# Antibody Fv variants against YjcF

Target, the putative N-acetyltransferase YjcF from Pseudomonadota: MVRNRLGQPLATGRLLTEAPGVGRIGRMAVIRVMRGTQRGADVLKALLAAAWARGDQEVVLSAQRSAAGFYARLGFEERGPDFDEAGIPHVEMVRRR

Starting Fv, numbered sequentially along each chain: VH: EVQLVQSGAEVKKPGASVKVSCKASGYIFTSISMSWVRQAPGQRLEWMGYIVPISQDPKYNEKFTGRVTITRDTSASTAYMELSSLRSEDTAVYYCARTFRRHSSRGSETSTYWGQGTLVTVSS VL: DIQMTQSPSSLSASVGDRVTITCRASQDIYNNLNWYQQKPGKAPKLLLYYNKRRVSGVPSRFSGSGSGTDYTLTISSLQPEDFATYFCQQILDQRLTFGGGTKVEIK

Computed backbone of the complex, before any changes:
């Protein structure tokens, strides 16, 4: 079981703080979500649950454009234009509580 | 294919009002916020306000409180900005811009597509 | 109010030069900063948002850096089409304040 610096359980990834009330699913956790199809959705749901438990009002992540559909099915919405990272188009995605 | 087409240039006298239109195409008009930004000759860009597509509740820069009204007509995919009690310092190019919020409500607006601009000249 | 101070107000450069433009906020804005390019008679064009996120289709010679109150736009090798005015904008709060601009001219 992974825990943040406040001792709160995390499923298997990094839940960071982007701003007050705004959680971020870090790059390593996004990679793990995308590697594990069904297990990836469970990891994401656990990270969302941890964010809500600590009082976050929304959770954000950077998705490769090709993966945006996966996050959209889990209640994330696109924010901002596509941007290039390592030559691959990405988009910011946000899930609200 | 996203296009924002604004109404034509206007010449107004001090004390009058102006209403600039911005017709959107190439996307679902109600899905993305619309902002209004102006630029006086040789000056910096100045945000005036925006309208949230789902609620139609505009937000305004307090500098313009009482003088600016932002509305939309969803059936026409058109946004409007009206500025009243015009003064010579209101002479500027007025832009509409399609904006995305980066965060849910904290002012994190990013303007991705802009209209061509509407010159409003206020002359005595 | 968050004030945005841009420097220099203008500069002259040659094709191929490395150009840097700075933007200072009166308080920490936590990377909530956009960069725009504007050519005479045209609407602004978004280059970068959230400091370092280069919009897809914008040339890789444009990059953003900095943190806290100090941010920089870099053009690594200036091209003829890059002669324009550049603006920063803070997007931390509802004022959405723009910088005063930096005009990049041909030397």

All structures and binding outcomes here were computed, and none was checked by experiment.

## VH F100R and R101E

Swapping VH F100R and R101E was predicted to destabilize the complex relative to the reference (the best design so far, here the starting Fv). In CDR-H3, F100 had rested against target G80, while R101 only grazed target R79. The variant could not be placed reliably. Glycine leaves backbone exposed, which may suit a flat ring better than a flexible, charged chain.

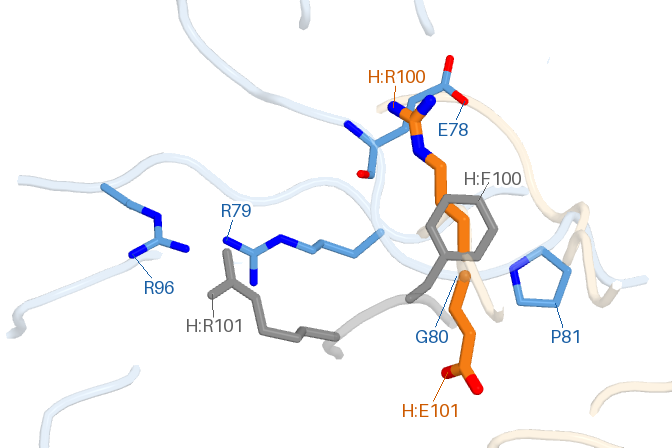
VH F100R and R101E, overlaid on the earlier pose near target R79, G80 and P81, with old side chains gray, new ones orange and target residues blue. The close-ups each come from a single predicted structure, whose polar contacts are dashed; the discussion ignores those that don't recur across predictions.

## VH S104D, VL Y49F and R53Y

Together, VH S104D, VL Y49F and VL R53Y were predicted to destabilize the complex, and the pose became uncertain. VH S104 had hydrogen-bonded to target E58, framework residue VL Y49 to the target P81 backbone, and VL R53 had formed a salt bridge with target E92. Aspartate could repel E58, and tyrosine cannot form a salt bridge, but neither effect was isolated.

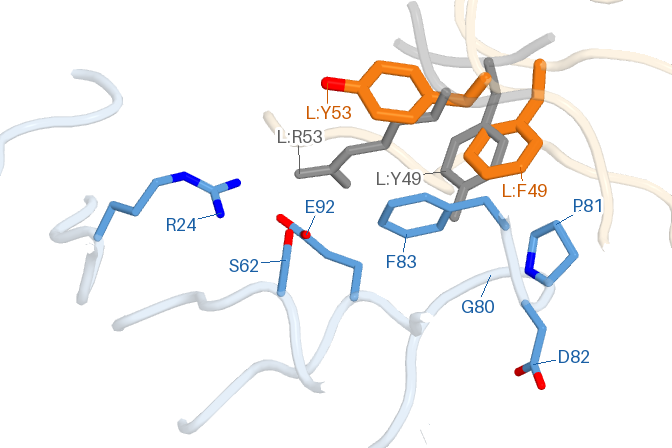
VL Y49F and R53Y beside target P81, F83 and E92.

## VH F29S and S31R

VH F29S with S31R left predicted stability essentially unchanged. Neither CDR-H1 position touched the target consistently, before or after. VL R53 gained some packing against target E92, but the reference stayed.

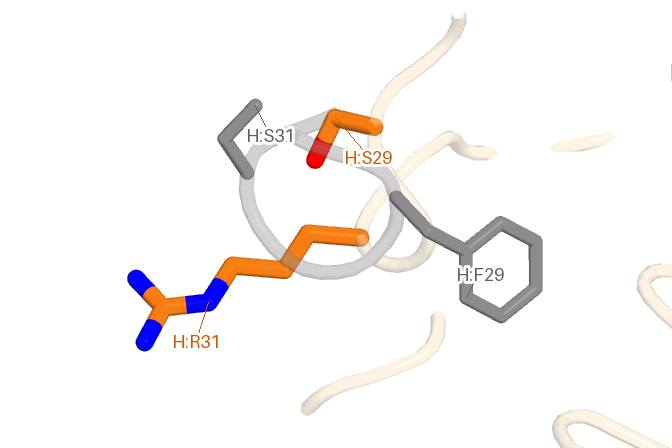
VH F29S and S31R, with no target residue close enough to draw.

## VH F100K, VL V55Y and S56R

Destabilization was predicted for VH F100K, VL V55Y and VL S56R combined. In CDR-L2, V55 had brushed target P81 to F83, and S56 had hydrogen-bonded to target D82 and D84. No dependable pose emerged. Either the added bulk here or the loss of the VH F100 ring could have been responsible.

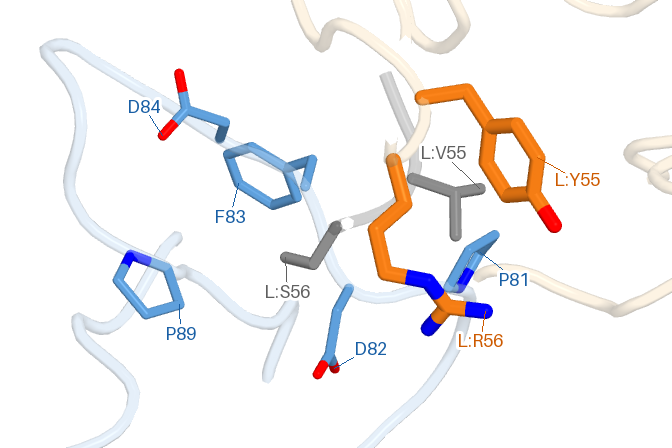
VL V55Y and S56R along target P81, D82, F83 and D84.

## VH F100I and VL Y49R

The swaps VH F100I and VL Y49R were predicted to destabilize the complex. They removed the rings lying against target G80, P81 and F83, and left the binding mode unresolved. Branched isoleucine and charged arginine may be poor substitutes for aromatic faces on this patch.

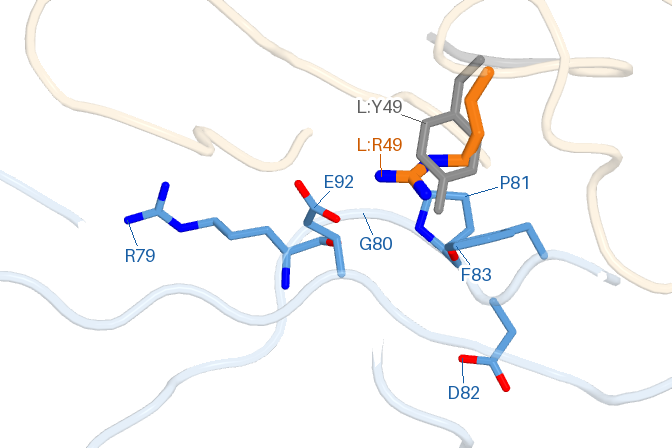
VL Y49R, overlaid on the earlier pose, near target P81 and F83.

## VH H103Y and VL Y49S

Pairing VH H103Y with VL Y49S was also predicted to destabilize the complex, with no trustworthy pose. VH H103 had made only glancing contact with target E18, V22, E58 and R79. Serine at VL 49 is probably too small to cover target P81 and F83, although the larger ring at VH 103 may have contributed.

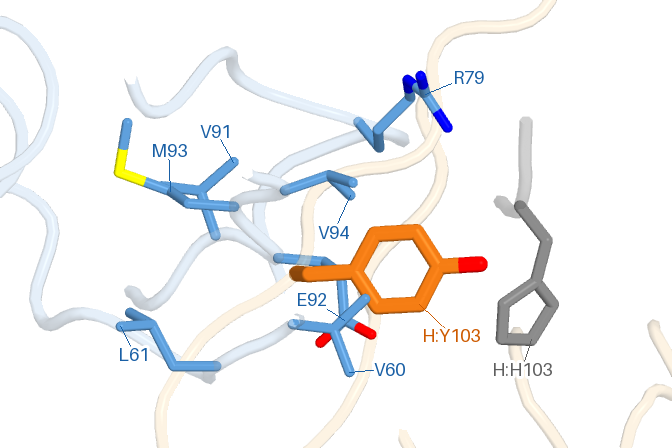
VH H103Y, overlaid on the earlier pose, near target V60, R79 and E92.

## VL S56T

VL S56T was predicted to stabilize the complex and became the reference. Like serine, threonine lay against target D82, shared a backbone hydrogen bond with it, and hydrogen-bonded to target D84. These unchanged contacts did not explain the gain. Threonine's branching may favor an extended backbone alongside the target strand while keeping the hydroxyl.

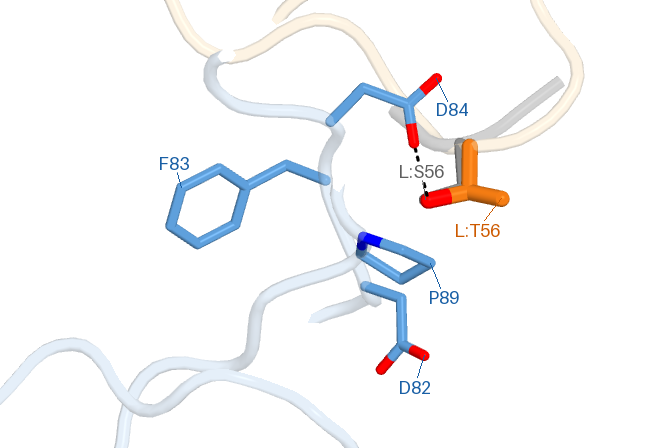
VL S56T beside target D82, F83 and D84.

## VL Y49L and R53Y

VL Y49L with R53Y was predicted to destabilize the complex severely, leaving its geometry in doubt. Both original residues had leaned on target F83. The swaps removed the ring over target P81 and the charge paired with target E92, plausibly weakening neighboring anchors at once.

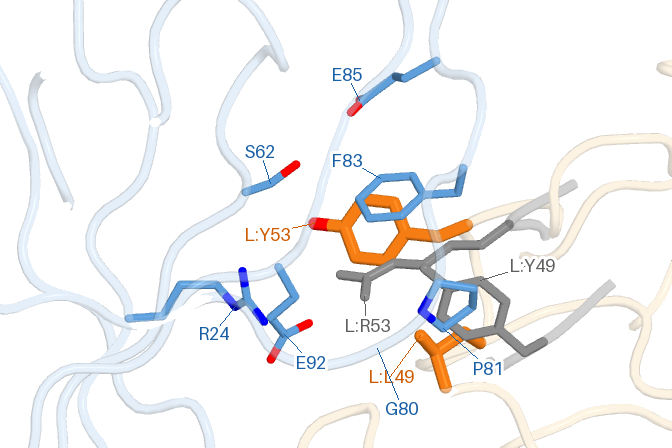
VL Y49L and R53Y around target P81, F83 and E92.

## VH S31R and S108G

The variant carrying VH S31R and S108G was predicted to stabilize the complex, and both swaps were kept. Neither position had lasting target contact in either design, and VH S104 even lost its backbone hydrogen bond to target E58. Glycine might let CDR-H3 settle differently, but the contacts offered no explanation.

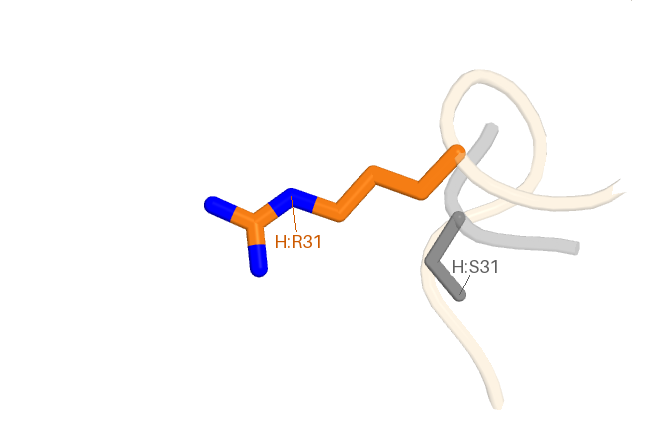
VH S31R, with no target residue near enough to show.

## VH F100R and T112A

A large destabilization was predicted for VH F100R with T112A. F100 had covered target G80 and P81, and T112 had also pressed against P81. Arginine now merely skimmed target E78, and alanine hardly reached the proline. VH R102 also lost its salt bridge to target E18, and VH H103 its packing against target V22, suggesting a wider loosening of the loop.

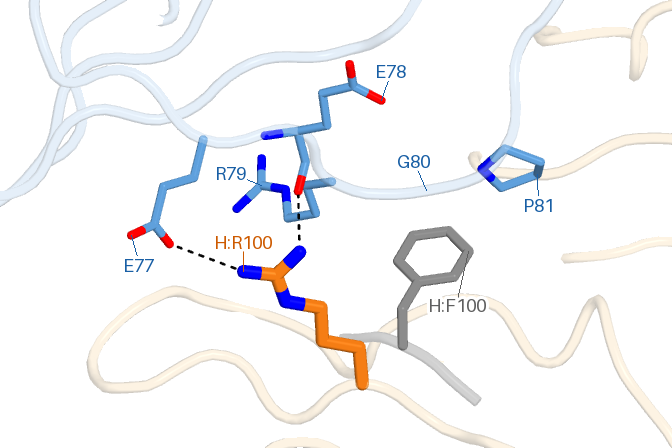
VH F100R near target E78, G80 and P81.

## VH F29S, VL Y30G and L92Y

VH F29S, VL Y30G and VL L92Y together were predicted to stabilize the complex, giving a new reference. None of these positions engaged the target steadily, before or after. However, CDR-H3 gained hydrogen bonds from the R101 backbone to target R79, from H103 to target E18, and from the S104 backbone to target E58. The benefit was probably indirect and could not be assigned to one swap.

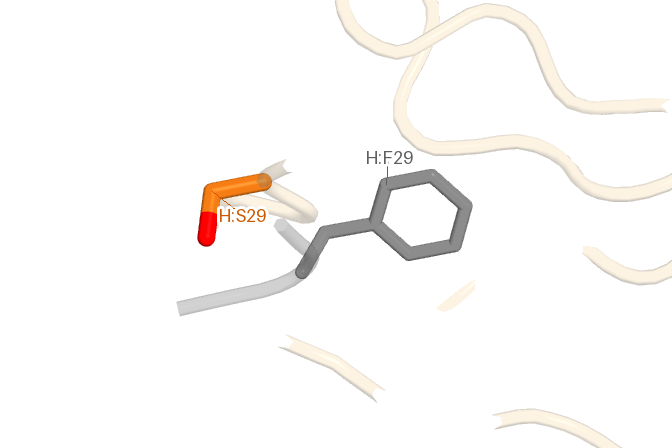
VH F29S, with the old binder overlaid on the new pose and no target residue within drawing range.

## VL R53W and T56I

VL R53W plus T56I was predicted to destabilize the complex sharply. Tryptophan touched target F83 and E92 but lost the E92 salt bridge and a hydrogen bond to target S62. Isoleucine kept the backbone bond to target D82 and reached target P89, yet gave up hydrogen bonds to target D84 and the F83 backbone. CDR-H3 lost contacts too. Hydrophobic bulk apparently could not replace polar pairing on this acidic surface.

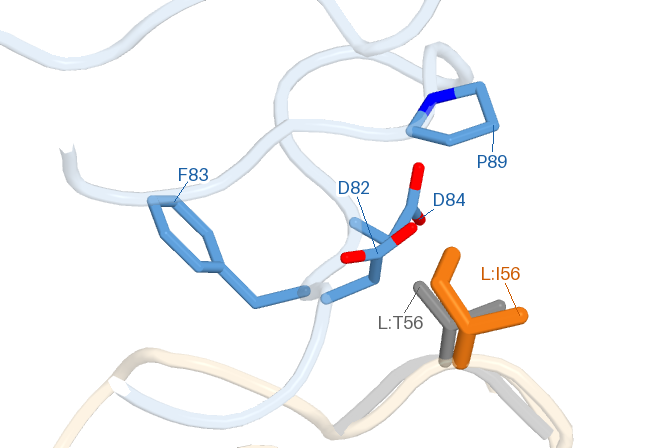
VL T56I beside target D82, F83, D84 and P89.

## VH F100W

On its own, VH F100W was predicted to destabilize the complex. Tryptophan covered target R79, G80 and P81 just as phenylalanine had. Elsewhere, VH S104 lost a hydrogen bond to target R96, and VH R106 lost contact with target P20. The larger ring may have nudged the loop out of position.

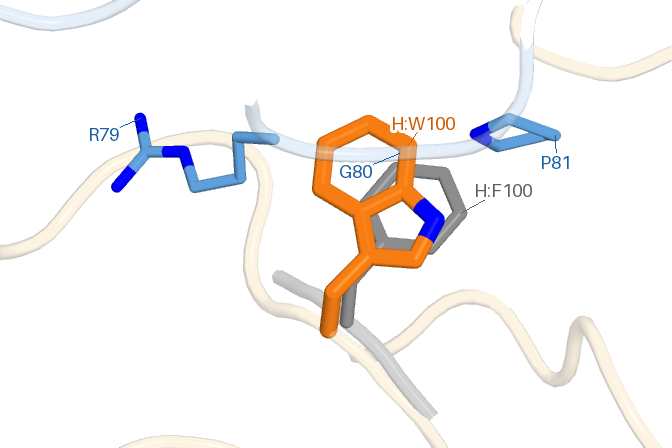
VH F100W against target R79, G80 and P81.

## VH R101Q

VH R101Q was predicted neither to stabilize nor to destabilize the complex appreciably, and it was not kept. The backbone hydrogen bond to target R79 faded to a light touch, while VH S104 lost its backbone bond to target E58 and VH R106 left target P20. The contacts did not explain why these losses were tolerated.

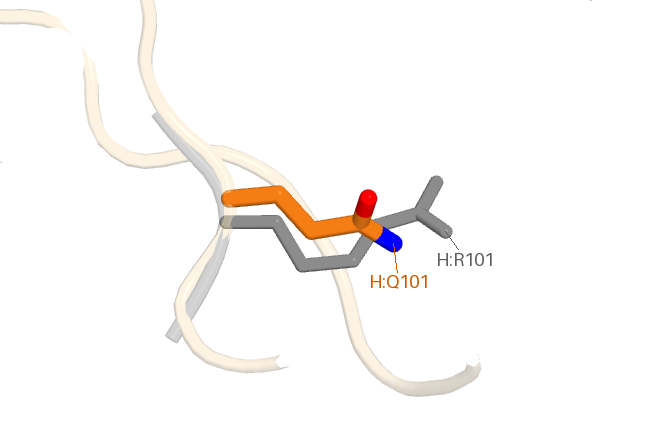
VH R101Q, with no target residue close enough to include.

## VL Y49F

Made alone, VL Y49F was predicted to stabilize the complex and was carried forward. Phenylalanine gave up the hydrogen bond to the target P81 backbone but still lay against P81 and F83. VH S104 gained a hydrogen bond to target R79, while VL V55 lost packing with P81. The ring therefore seemed to matter more than the hydroxyl. The earlier variant containing Y49F had probably suffered from its other swaps.

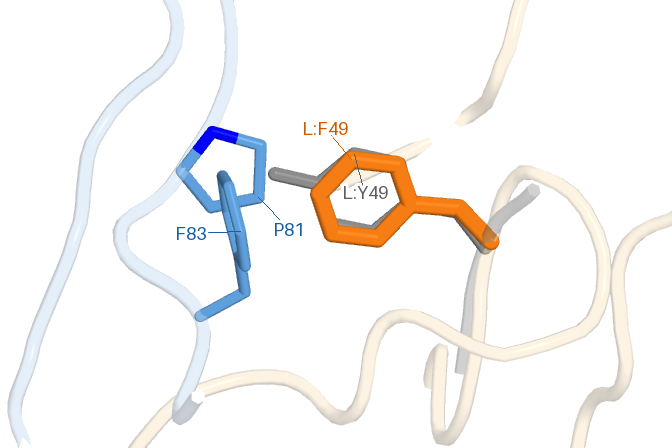
VL Y49F against target P81 and F83.

## VH S104D and VL T56R

VH S104D with VL T56R was predicted to destabilize the complex. Aspartate lost serine's hydrogen bonds to target E58, R79 and R96 and put a negative charge beside E58. Arginine made a salt bridge with target D82, but lost the hydrogen bonds to target D84 and the F83 backbone and approached positively charged target R65. Although VH R102 regained its salt bridge to target E18, the lost bonds and like-charge encounters likely outweighed the gains.

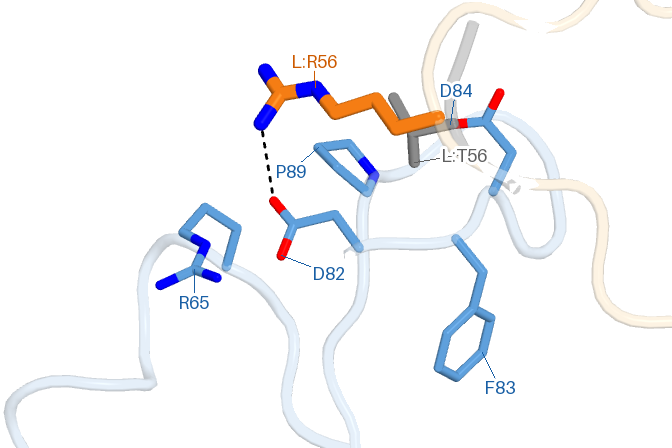
VL T56R near target R65, D82 and D84.

## The final design and what the target favors

The best design carried VH F29S, S31R and S108G with VL Y30G, Y49F, S56T and L92Y. It was predicted to stabilize the complex greatly relative to the start, with a confidently modelled interface.

Final sequence: VH: EVQLVQSGAEVKKPGASVKVSCKASGYISTRISMSWVRQAPGQRLEWMGYIVPISQDPKYNEKFTGRVTITRDTSASTAYMELSSLRSEDTAVYYCARTFRRHSSRGGETSTYWGQGTLVTVSS VL: DIQMTQSPSSLSASVGDRVTITCRASQDIGNNLNWYQQKPGKAPKLLLFYNKRRVTGVPSRFSGSGSGTDYTLTISSLQPEDFATYFCQQIYDQRLTFGGGTKVEIK

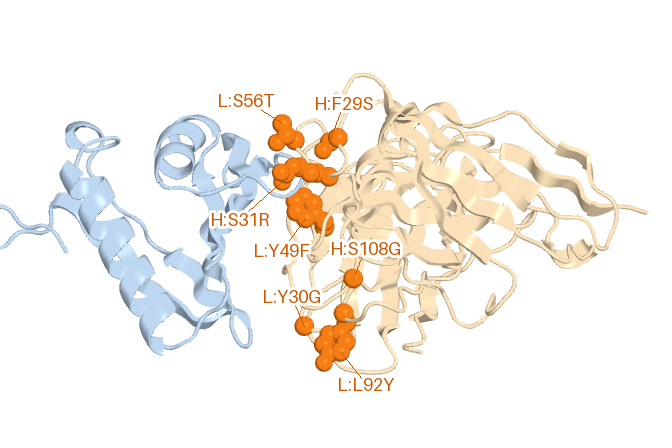
The final complex, with the target pale blue, the binder pale orange and the changed side chains as orange spheres.

The predictions favored an interface built around target R79 to D84. Its nonpolar patch at G80, P81 and F83 was best served by phenylalanines at VH 100 and VL 49, supported by VH T112. Its acidic end suited threonine at VL 56, with the backbones of VL 54 and 56 pairing with target D84 and D82.

Nearby, the models favored arginine at VL 53 for target E92, and a small neutral hydroxyl at VH 104 among target E58, R79 and R96. VH H103 added contacts with target E18 and V22. Swaps away from the interface also helped in combination.

The predictions argued against enlarging or replacing the VH 100 ring, removing the VL 49 ring, putting an acid at VH 104, and trading VL R53 or T56 for bulkier side chains. Apart from VH F100W, these warnings came from combined swaps, so each remained an inference.